# Editing a minibinder against a Hymenobacter DUF2004 protein

The binder covers a mixed surface on its target, a DUF2004 domain-containing protein from Hymenobacter. The site includes a helical stretch rich in acidic side chains, the exposed edge of the C-terminal strand, and neighboring strands and loops that present several tyrosines.

Target sequence: MNYLLPYFGEINPAQLEEYYQTTAVVKDLTVNLDLNFEHKTISPEVLRAIEEFLNHLTRWDGHNHAALEQDFAADGETADHITFYFDELDEAELSALLPAETSPDARAFRLLKELKLIRVGFYPDGKYDEEQFATFDYALYLAGEPSNQLLAVKTDEQGKVHHITWES

Starting minibinder, 69 residues: RRRIIYLVFPIRETDKGKYVFIFENGGKYYLLIIFKDSKGVRARFKRISKEEFLELKKKHPVRRVRIRI

Folding the sequences together gives this model.
């Protein structure tokens, strides 16, 4: 019996494709969503967990931004990612991303606020050796396009952040 | 801008094509891990200590190259 998932439509838990992709609007941004399955079958309970998770994307996004701020303050990989941009972008590029009144001491934290959710990926059965249920990819937009440099926030089924990684 | 980093030959051999490099940026030291997933060929950064960086540099036939990340 097919299962109806938000955004993805009908999924057959007895005849899974390896990959499903769609989009959603989260806080007025178009976000890519994908499902990644190692196996051709999955319990309906797992699809229910994905459904419940999908109903709270805006909440998870807010929670993740708070986690990024905490990670930044602790000099974690969020800080490494932001520092990389100050090294890579020239002043004109940085000024285009930041409000004109941004004080020099506030620039890094303000740039962190410009990270946007671009993708949520689900890995419910360990495809690619992924241990975490969901990955949220955050990027800066440079000249209207998301950067290829990502901060990936990895969570369990309840949206708890397990770790944050700088990826490209 | 270009960053000068060191390339380290694979430290962990897997059939999944993972490659590990080391580099330094802003007084901090990193592994750069190349892997593949549904999004293609990807890189992940992991901070390491200066001591670990120097040890890896000594243990491996490392060739210094310039790459842009």
């Amino acid at each position: 019996m097919n299962y109806l998932l938000p955004y993805f439509g009908e999924i057959n838990p007895a005849q899974l494709e390896e990959y499903y992709q769609t989009t959603a609007v989260v806080k007025d941004l178009t976000v890519n969503l994908d499902l990644n399955f190692e196996h051709k079958t999955i319990s309906p309970e797992v699809l229910r967990a994905i459904e419940e998770f999908l109903n709270h994307l805006t909440r998870w996004d807010g929670h993740n931004h708070a986690a990024l701020e905490q990670d930044f303050a602790a000099d974690g990989e969020t800080a490494d990612h932001i520092t990389f941009y100050f090294d890579e972008l020239d002043e004109a590029e940085l000024s285009a991303l930041l409000p004109a009144e941004t004080s020099p001491d506030a620039r890094a934290f303000r740039l962190l606020k410009e990270l946007k959710l671009i993708r949520v990926g689900f890995y419910p059965d360990g495809k690619y050796d992924e241990e975490q249920f969901a990955t949220f990819d955050y990027a800066l937009y440079l000249a209207g396009e998301p950067s290829n440099q990502l901060l990936a926030v990895k969570t369990d089924e309840q949206g708890k952040v397990h770790h944050i990684t700088w990826e490209s | 801008r270009r960053r000068i980093i060191y390339l380290v030959f694979p430290i962990r051999e897997t059939d999944k094509g993972k490659y590990v490099f080391i580099f330094e940026n802003g007084g901090k030291y990193y592994l750069l891990i190349i892997f593949k997933d549904s999004k293609g060929v990807r890189a992940r950064f992991k901070r390491i200590s200066k001591e670990e960086f120097l040890e890896l540099k000594k243990k491996h036939p490392v060739r210094r190259v310039r790459i842009r990340i």

All structures and effects described here come from computation, not from experiment. Each round applies its edits to the baseline, the best design so far. Edited residues always belong to the binder.

## Round 1: A43V+R44H

On binder strand 4, A43 pairs its backbone with target S168, while R44 forms a salt bridge with target E167. In terms of predicted binding, A43V+R44H is a step backward from the baseline. The variant cannot be placed reliably on the target, so its contacts offer no explanation. The starting design stays.

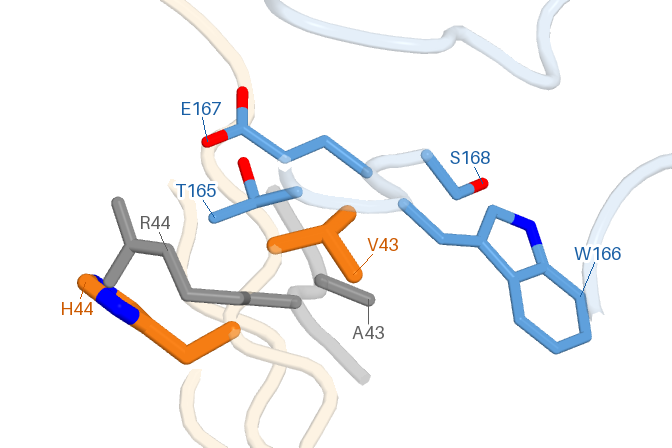
R44H and A43V are overlaid on the baseline pose near target T165, W166, E167 and S168, with old side chains gray, new ones orange and target residues blue. In every panel, a dashed line is a polar contact in that particular model; the text goes by what most predictions agree on, which may be fewer bonds.

## Round 2: F35W+D37E+A43V

On strand 3, F35 only grazes target E167 and D37 rests against target Y128; A43 pairs with target S168. The way I read the prediction, F35W+D37E+A43V is a large gain for binding. W35 reaches target Y128, E37 touches that ring and hydrogen-bonds to target Y123, and V43 adds packing against target S168. Binder K18 also gains a hydrogen bond to the target's Y128 backbone. The larger side chains probably fit the tyrosine patch better, though no edit is isolated. All three carry forward.

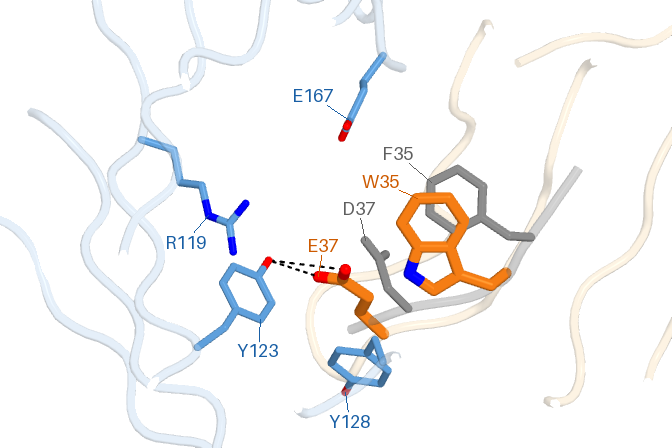
D37E and F35W are shown with target R119, Y123, Y128 and E167.

## Round 3: R1L+I34E+F45I

The N-terminal R1 pairs with target D90, I34 on strand 3 has no lasting contact, and F45 on strand 4 meets target W166 through both backbone and side chain. With R1L+I34E+F45I installed, the design is expected to be a superior binder. I45 keeps the backbone bond and lies along target W166, E167 and S168, while L1 and E34 find no regular partner. Elsewhere, binder Y6 and N25 gain hydrogen bonds to target E88. Isoleucine's preference for strands may contribute. This becomes the baseline.

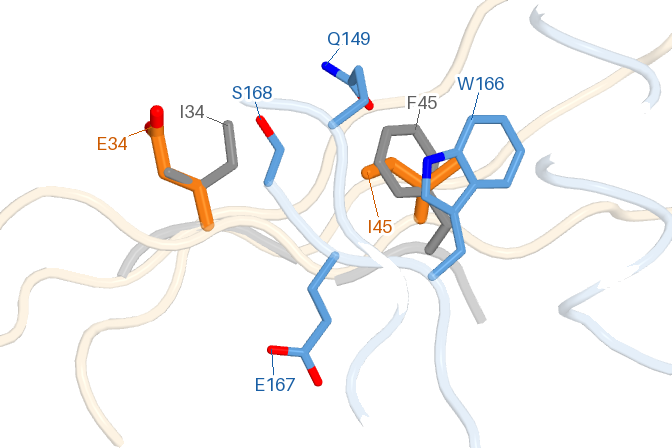
F45I and I34E appear with target Q149, W166, E167 and S168.

## Round 4: W35M+R47H

W35 leans on target Y128, and R47 on strand 4 forms a salt bridge with target D80. In terms of modelled binding, W35M+R47H is a long step backward. M35 loses the tyrosine, H47 touches target D80 without the salt bridge, and binder E37 lets go of target Y123. The broad indole ring may organize this patch, although the lost charge could matter too. Both edits are dropped.

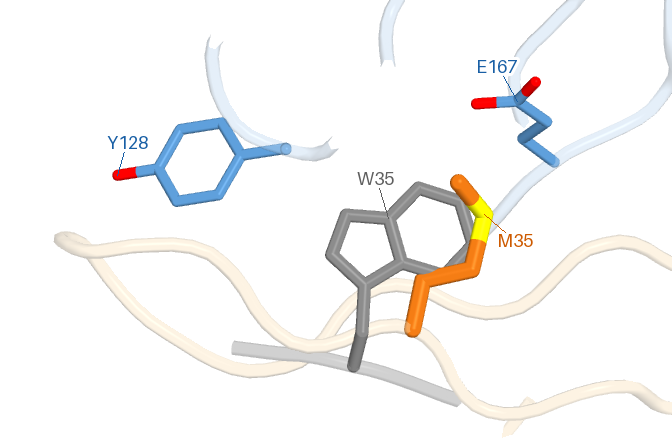
W35M is shown with target Y128 and E167.

## Round 5: L1W+K18E+K39Y

L1 has no regular partner, K18 on strand 2 bonds to the target's Y128 backbone, and loop residue K39 lies against target Y19 and R119. As I see the prediction, L1W+K18E+K39Y is a non-event for binding. W1 finds target L142, E18 loses the hydrogen bond, and Y39 stays on target Y19 without placing a positive charge near R119. Gains and losses may cancel. The baseline stands.

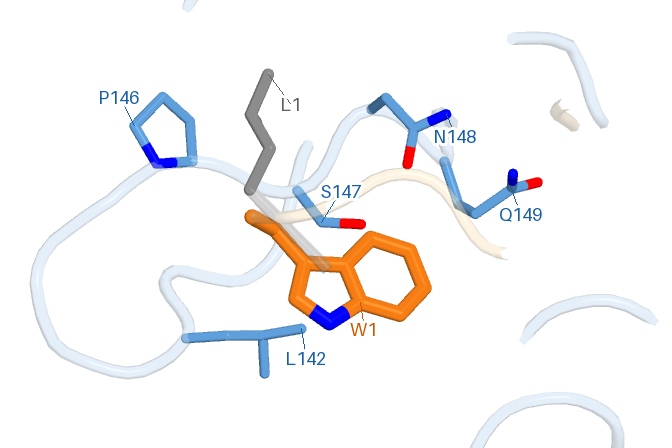
L1W appears with target L142 and the loop from P146 to Q149.

## Round 6: R2I+K18E+I45V

R2, in the N-terminal tail, pairs with target E93; K18 bonds to target Y128, and I45 lines the target's last strand. With R2I+K18E+I45V installed, the design is predicted to be an equivalent binder. I2 touches target L142, E18 disengages, and the shorter V45 holds only target W166, with its backbone bond intact. Two neutral rounds containing K18E suggest that the lysine's hydrogen bond is dispensable. Nothing carries forward.

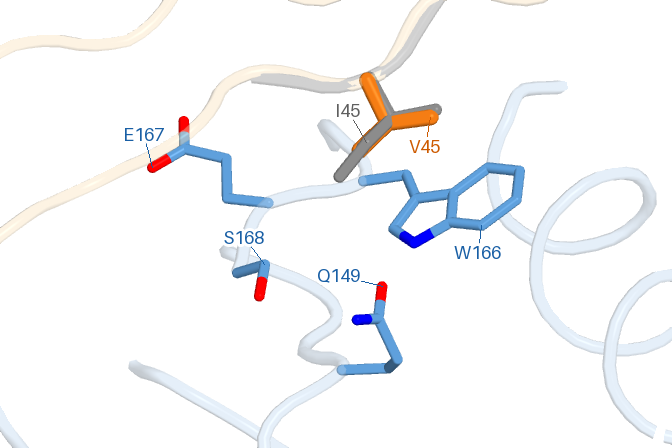
I45V is shown with target Q149, W166, E167 and S168.

## Round 7: R2Y+R42N+I69L

R2 pairs with target E93, R42 on strand 4 bridges target D137 and E167, and the C-terminal I69 meets target N148 and Q149. In terms of computed binding, R2Y+R42N+I69L falls far behind the baseline. No trustworthy arrangement of the complex emerges. A short, neutral asparagine cannot replace the salt bridges of R42, which is a plausible cause, but the other edits may share the blame. The baseline is retained.

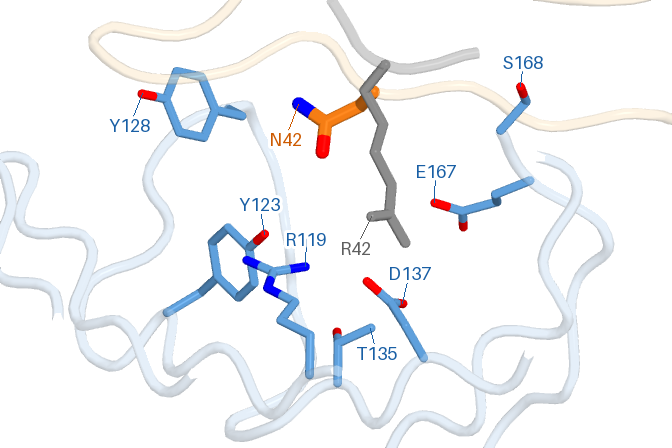
R42N is overlaid on the baseline pose among target residues including R119, D137 and E167.

## Round 8: I22L+K58R+R66I

I22 on strand 2, K58 in the helix and R66 on strand 5 all lack persistent contact with the target. The way I read the model, I22L+K58R+R66I makes no real difference to binding. The replacements do not engage the target either, which probably explains the result. They are not kept.

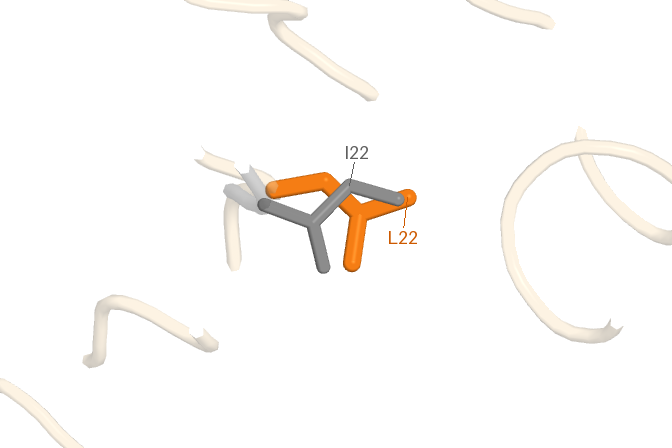
I22L is shown with no target residue near enough to draw.

## Round 9: K28T+R42D

K28 on strand 3 forms a salt bridge with target D87, and R42 does so with target D137 and E167. With K28T+R42D installed, the design is expected to be a far inferior binder. Its position on the target becomes uncertain. Both edits remove positive charges facing acids, and D42 would put a carboxylate beside the target's own, so repulsion is a likely contributor. The baseline holds.

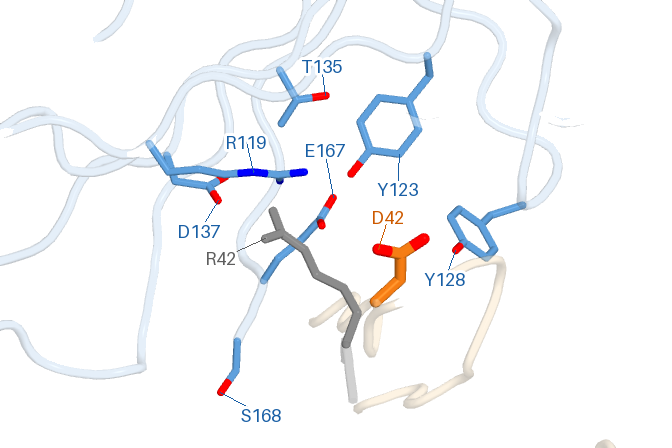
R42D is superimposed on the baseline pose near target R119, D137, E167 and their neighbors.

## Round 10: E37D+R42Y+R44M

E37 engages target Y123 and Y128, R42 bridges target D137 and E167, and R44 pairs with target E77 while touching T165 and E167. In terms of predicted binding, E37D+R42Y+R44M is a large step backward, and it is discarded. Again there is no dependable model of the complex. Asparagine, aspartate and tyrosine at position 42 have now all accompanied this result, which points to a need for arginine, although it is never changed alone.

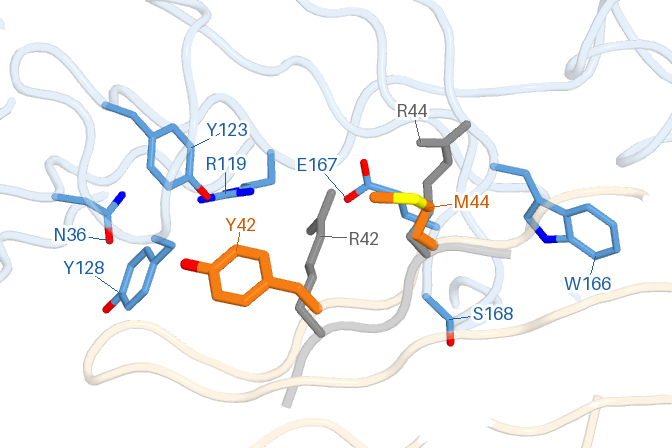
R42Y and R44M are overlaid on the baseline pose near target residues including R119, Y123, W166 and E167.

## Round 11: R2N+V43N

R2 pairs with target E93, and V43 holds target S168 through its backbone. As I read the prediction, R2N+V43N is a gain for binding. N2 trades the salt bridge for hydrogen bonds to the backbone and side chain of target N148. N43 keeps the strand pairing and adds a hydrogen bond to target S168. Compact amides seem to suit these polar spots, and both enter the baseline.

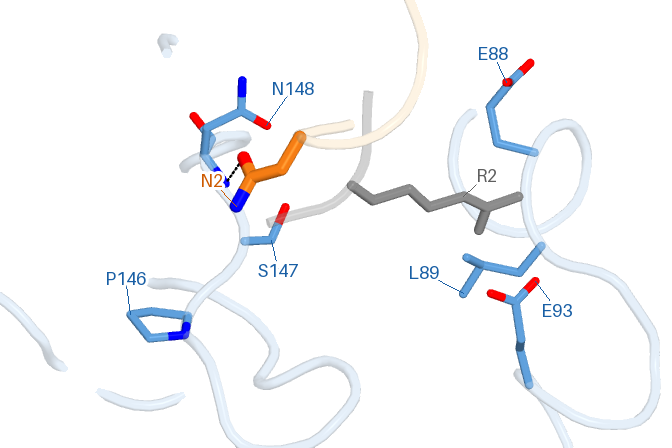
R2N appears with target E88, L89, E93, P146, S147 and N148.

## Round 12: S38D+I45F

Loop residue S38 touches target Y19 and hydrogen-bonds to Y128, while I45 lies on target W166 and E167. With S38D+I45F installed, the design is predicted to be an inferior binder. D38 gains a salt bridge with target K127 but approaches the negative target E18, and F45 spreads onto target Q149 and S168. Repulsion or a poorer fit of the ring may outweigh the added contacts. Neither edit is kept.

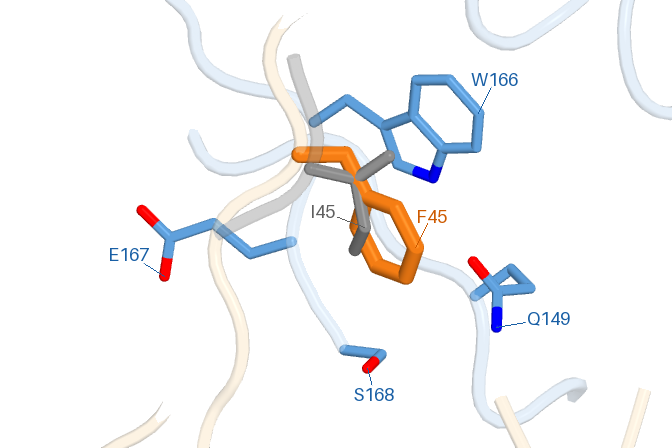
I45F is shown with target Q149, W166, E167 and S168.

## Round 13: R3K+R44H

In the tail, R3 now pairs with target E93, while R44 pairs with target E77 and touches T165. In terms of modelled binding, R3K+R44H is an improvement over the baseline and replaces it. K3 has no lasting partner, but H44 nestles against target E77 and T165 and hydrogen-bonds to the glutamate. A compact ring may fit better here than a flexible arginine. R44H was also part of the loss in round 1, so the accompanying residues appear to matter.

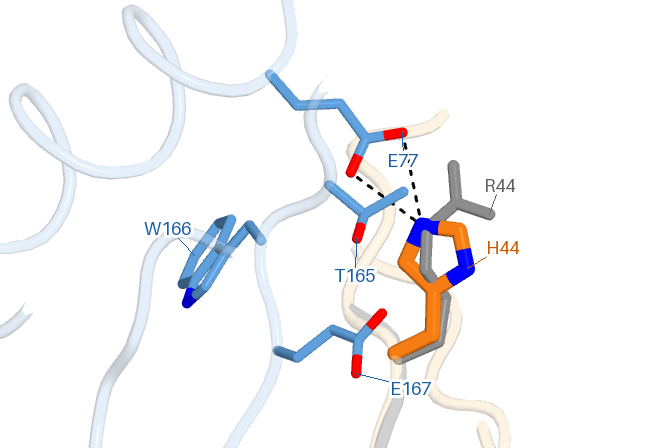
R44H appears with target E77, T165, W166 and E167.

## Round 14: N2G+N25R

N2 bonds to the backbone of target P146 and N148, and N25 on strand 2 bonds to target E88. The way I see the computed result, N2G+N25R is a loss for binding. G2 releases the loop, and although R25 forms a salt bridge with target E88, binder Y6 loses its hold on that residue. The new charge pair probably fails to repay the lost hydrogen bonds. The baseline stays.

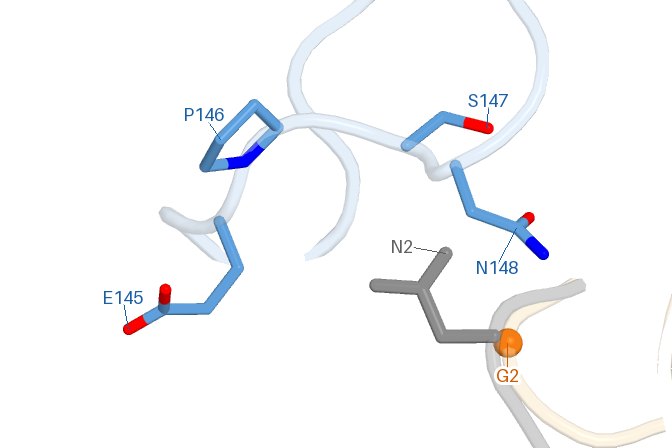
N2G is shown beside target E145, P146, S147 and N148.

## Round 15: G26K+R47K

Loop residue G26 just brushes target D87, and R47 forms a salt bridge with target D80. With G26K+R47K installed, the design is expected to bind about as well as before. K26 bonds to the backbone of target D87 and pairs with E88, while K47 touches target D80 without a salt bridge. One change may offset the other, and the pair is not adopted.

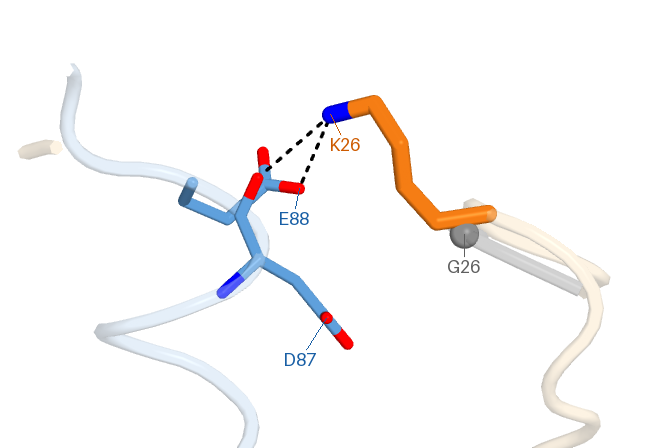
G26K is shown with target D87 and E88.

## Round 16: G26K+K57L+R64P

G26 again starts at the fringe of target D87; K57 in the helix and R64 in a loop have no regular target partners. In terms of predicted binding, G26K+K57L+R64P is an improvement over the baseline. K26 makes the same contacts as in round 15, this time with R47 retained. An extra positive charge at the acidic helix is a likely reason, though L57 and P64, still off the interface, could act through the fold. All three carry forward.

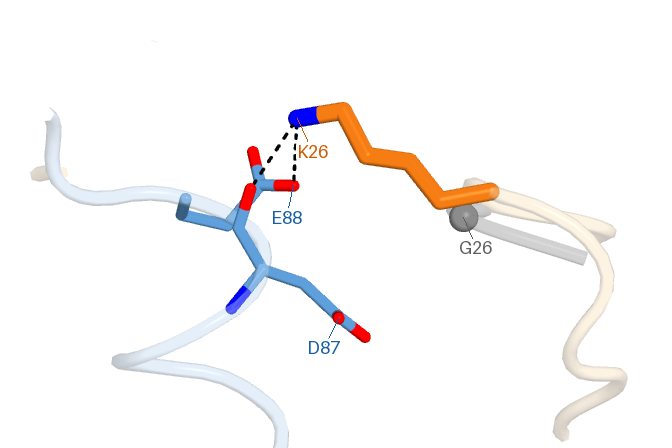
G26K appears in this variant beside target D87 and E88.

## Round 17: L1M+N43E

L1 by now nestles among target F84, Y85, E88 and Q149, and N43 bonds to target S168. As I read the model, L1M+N43E is a loss for binding. E43 preserves the bonds to target S168, but M1 moves to target L142, and binder N2 loses its bonds to the target loop's backbone. A displaced tail may be responsible, though the added negative charge cannot be excluded. The edits are dropped.

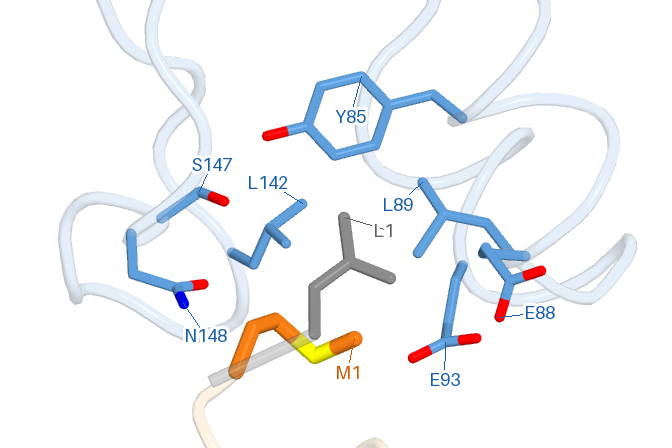
L1M is shown among target residues including Y85, E88, L142 and N148.

## What this target wants from a binder

The best design is that of round 16. It carries R1L+R2N+R3K+G26K+I34E+F35W+D37E+A43N+R44H+F45I+K57L+R64P and is predicted to bind far better than the start, with a confidently modelled interface.

Final sequence: LNKIIYLVFPIRETDKGKYVFIFENKGKYYLLIEWKESKGVRNHIKRISKEEFLELLKKHPVRPVRIRI

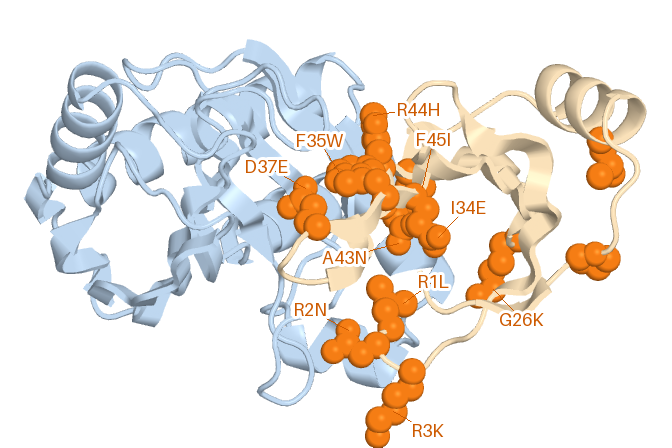
The final complex shows the target in pale blue and the binder in pale orange, with side chains that differ from the start as orange spheres.

The predictions favor a binder strand paired with the target's C-terminal edge, through backbone bonds from positions 43 and 45 to target S168 and W166. Along that strand they favor arginine at 42 for target D137 and E167, asparagine at 43, histidine at 44 in the final context, and a branched aliphatic residue at 45.

At the target's Y123 and Y128, the preferred partners are a large aromatic at 35 and glutamate at 37, supported by serine at 38. The acidic helix is met by positive side chains at 26, 28 and 47 and hydrogen-bond donors at 6 and 25. In the tail, leucine at 1 covers target F84 and Y85, while asparagine at 2 holds the loop around target N148.

Because edits always come in groups, these preferences are inferences. The predictions argue most strongly against replacing R42 or giving up W35 and R47 together. They also disfavor pulling N2 off its loop, and they caution against adding salt bridges that bring like charges together or displace existing hydrogen bonds.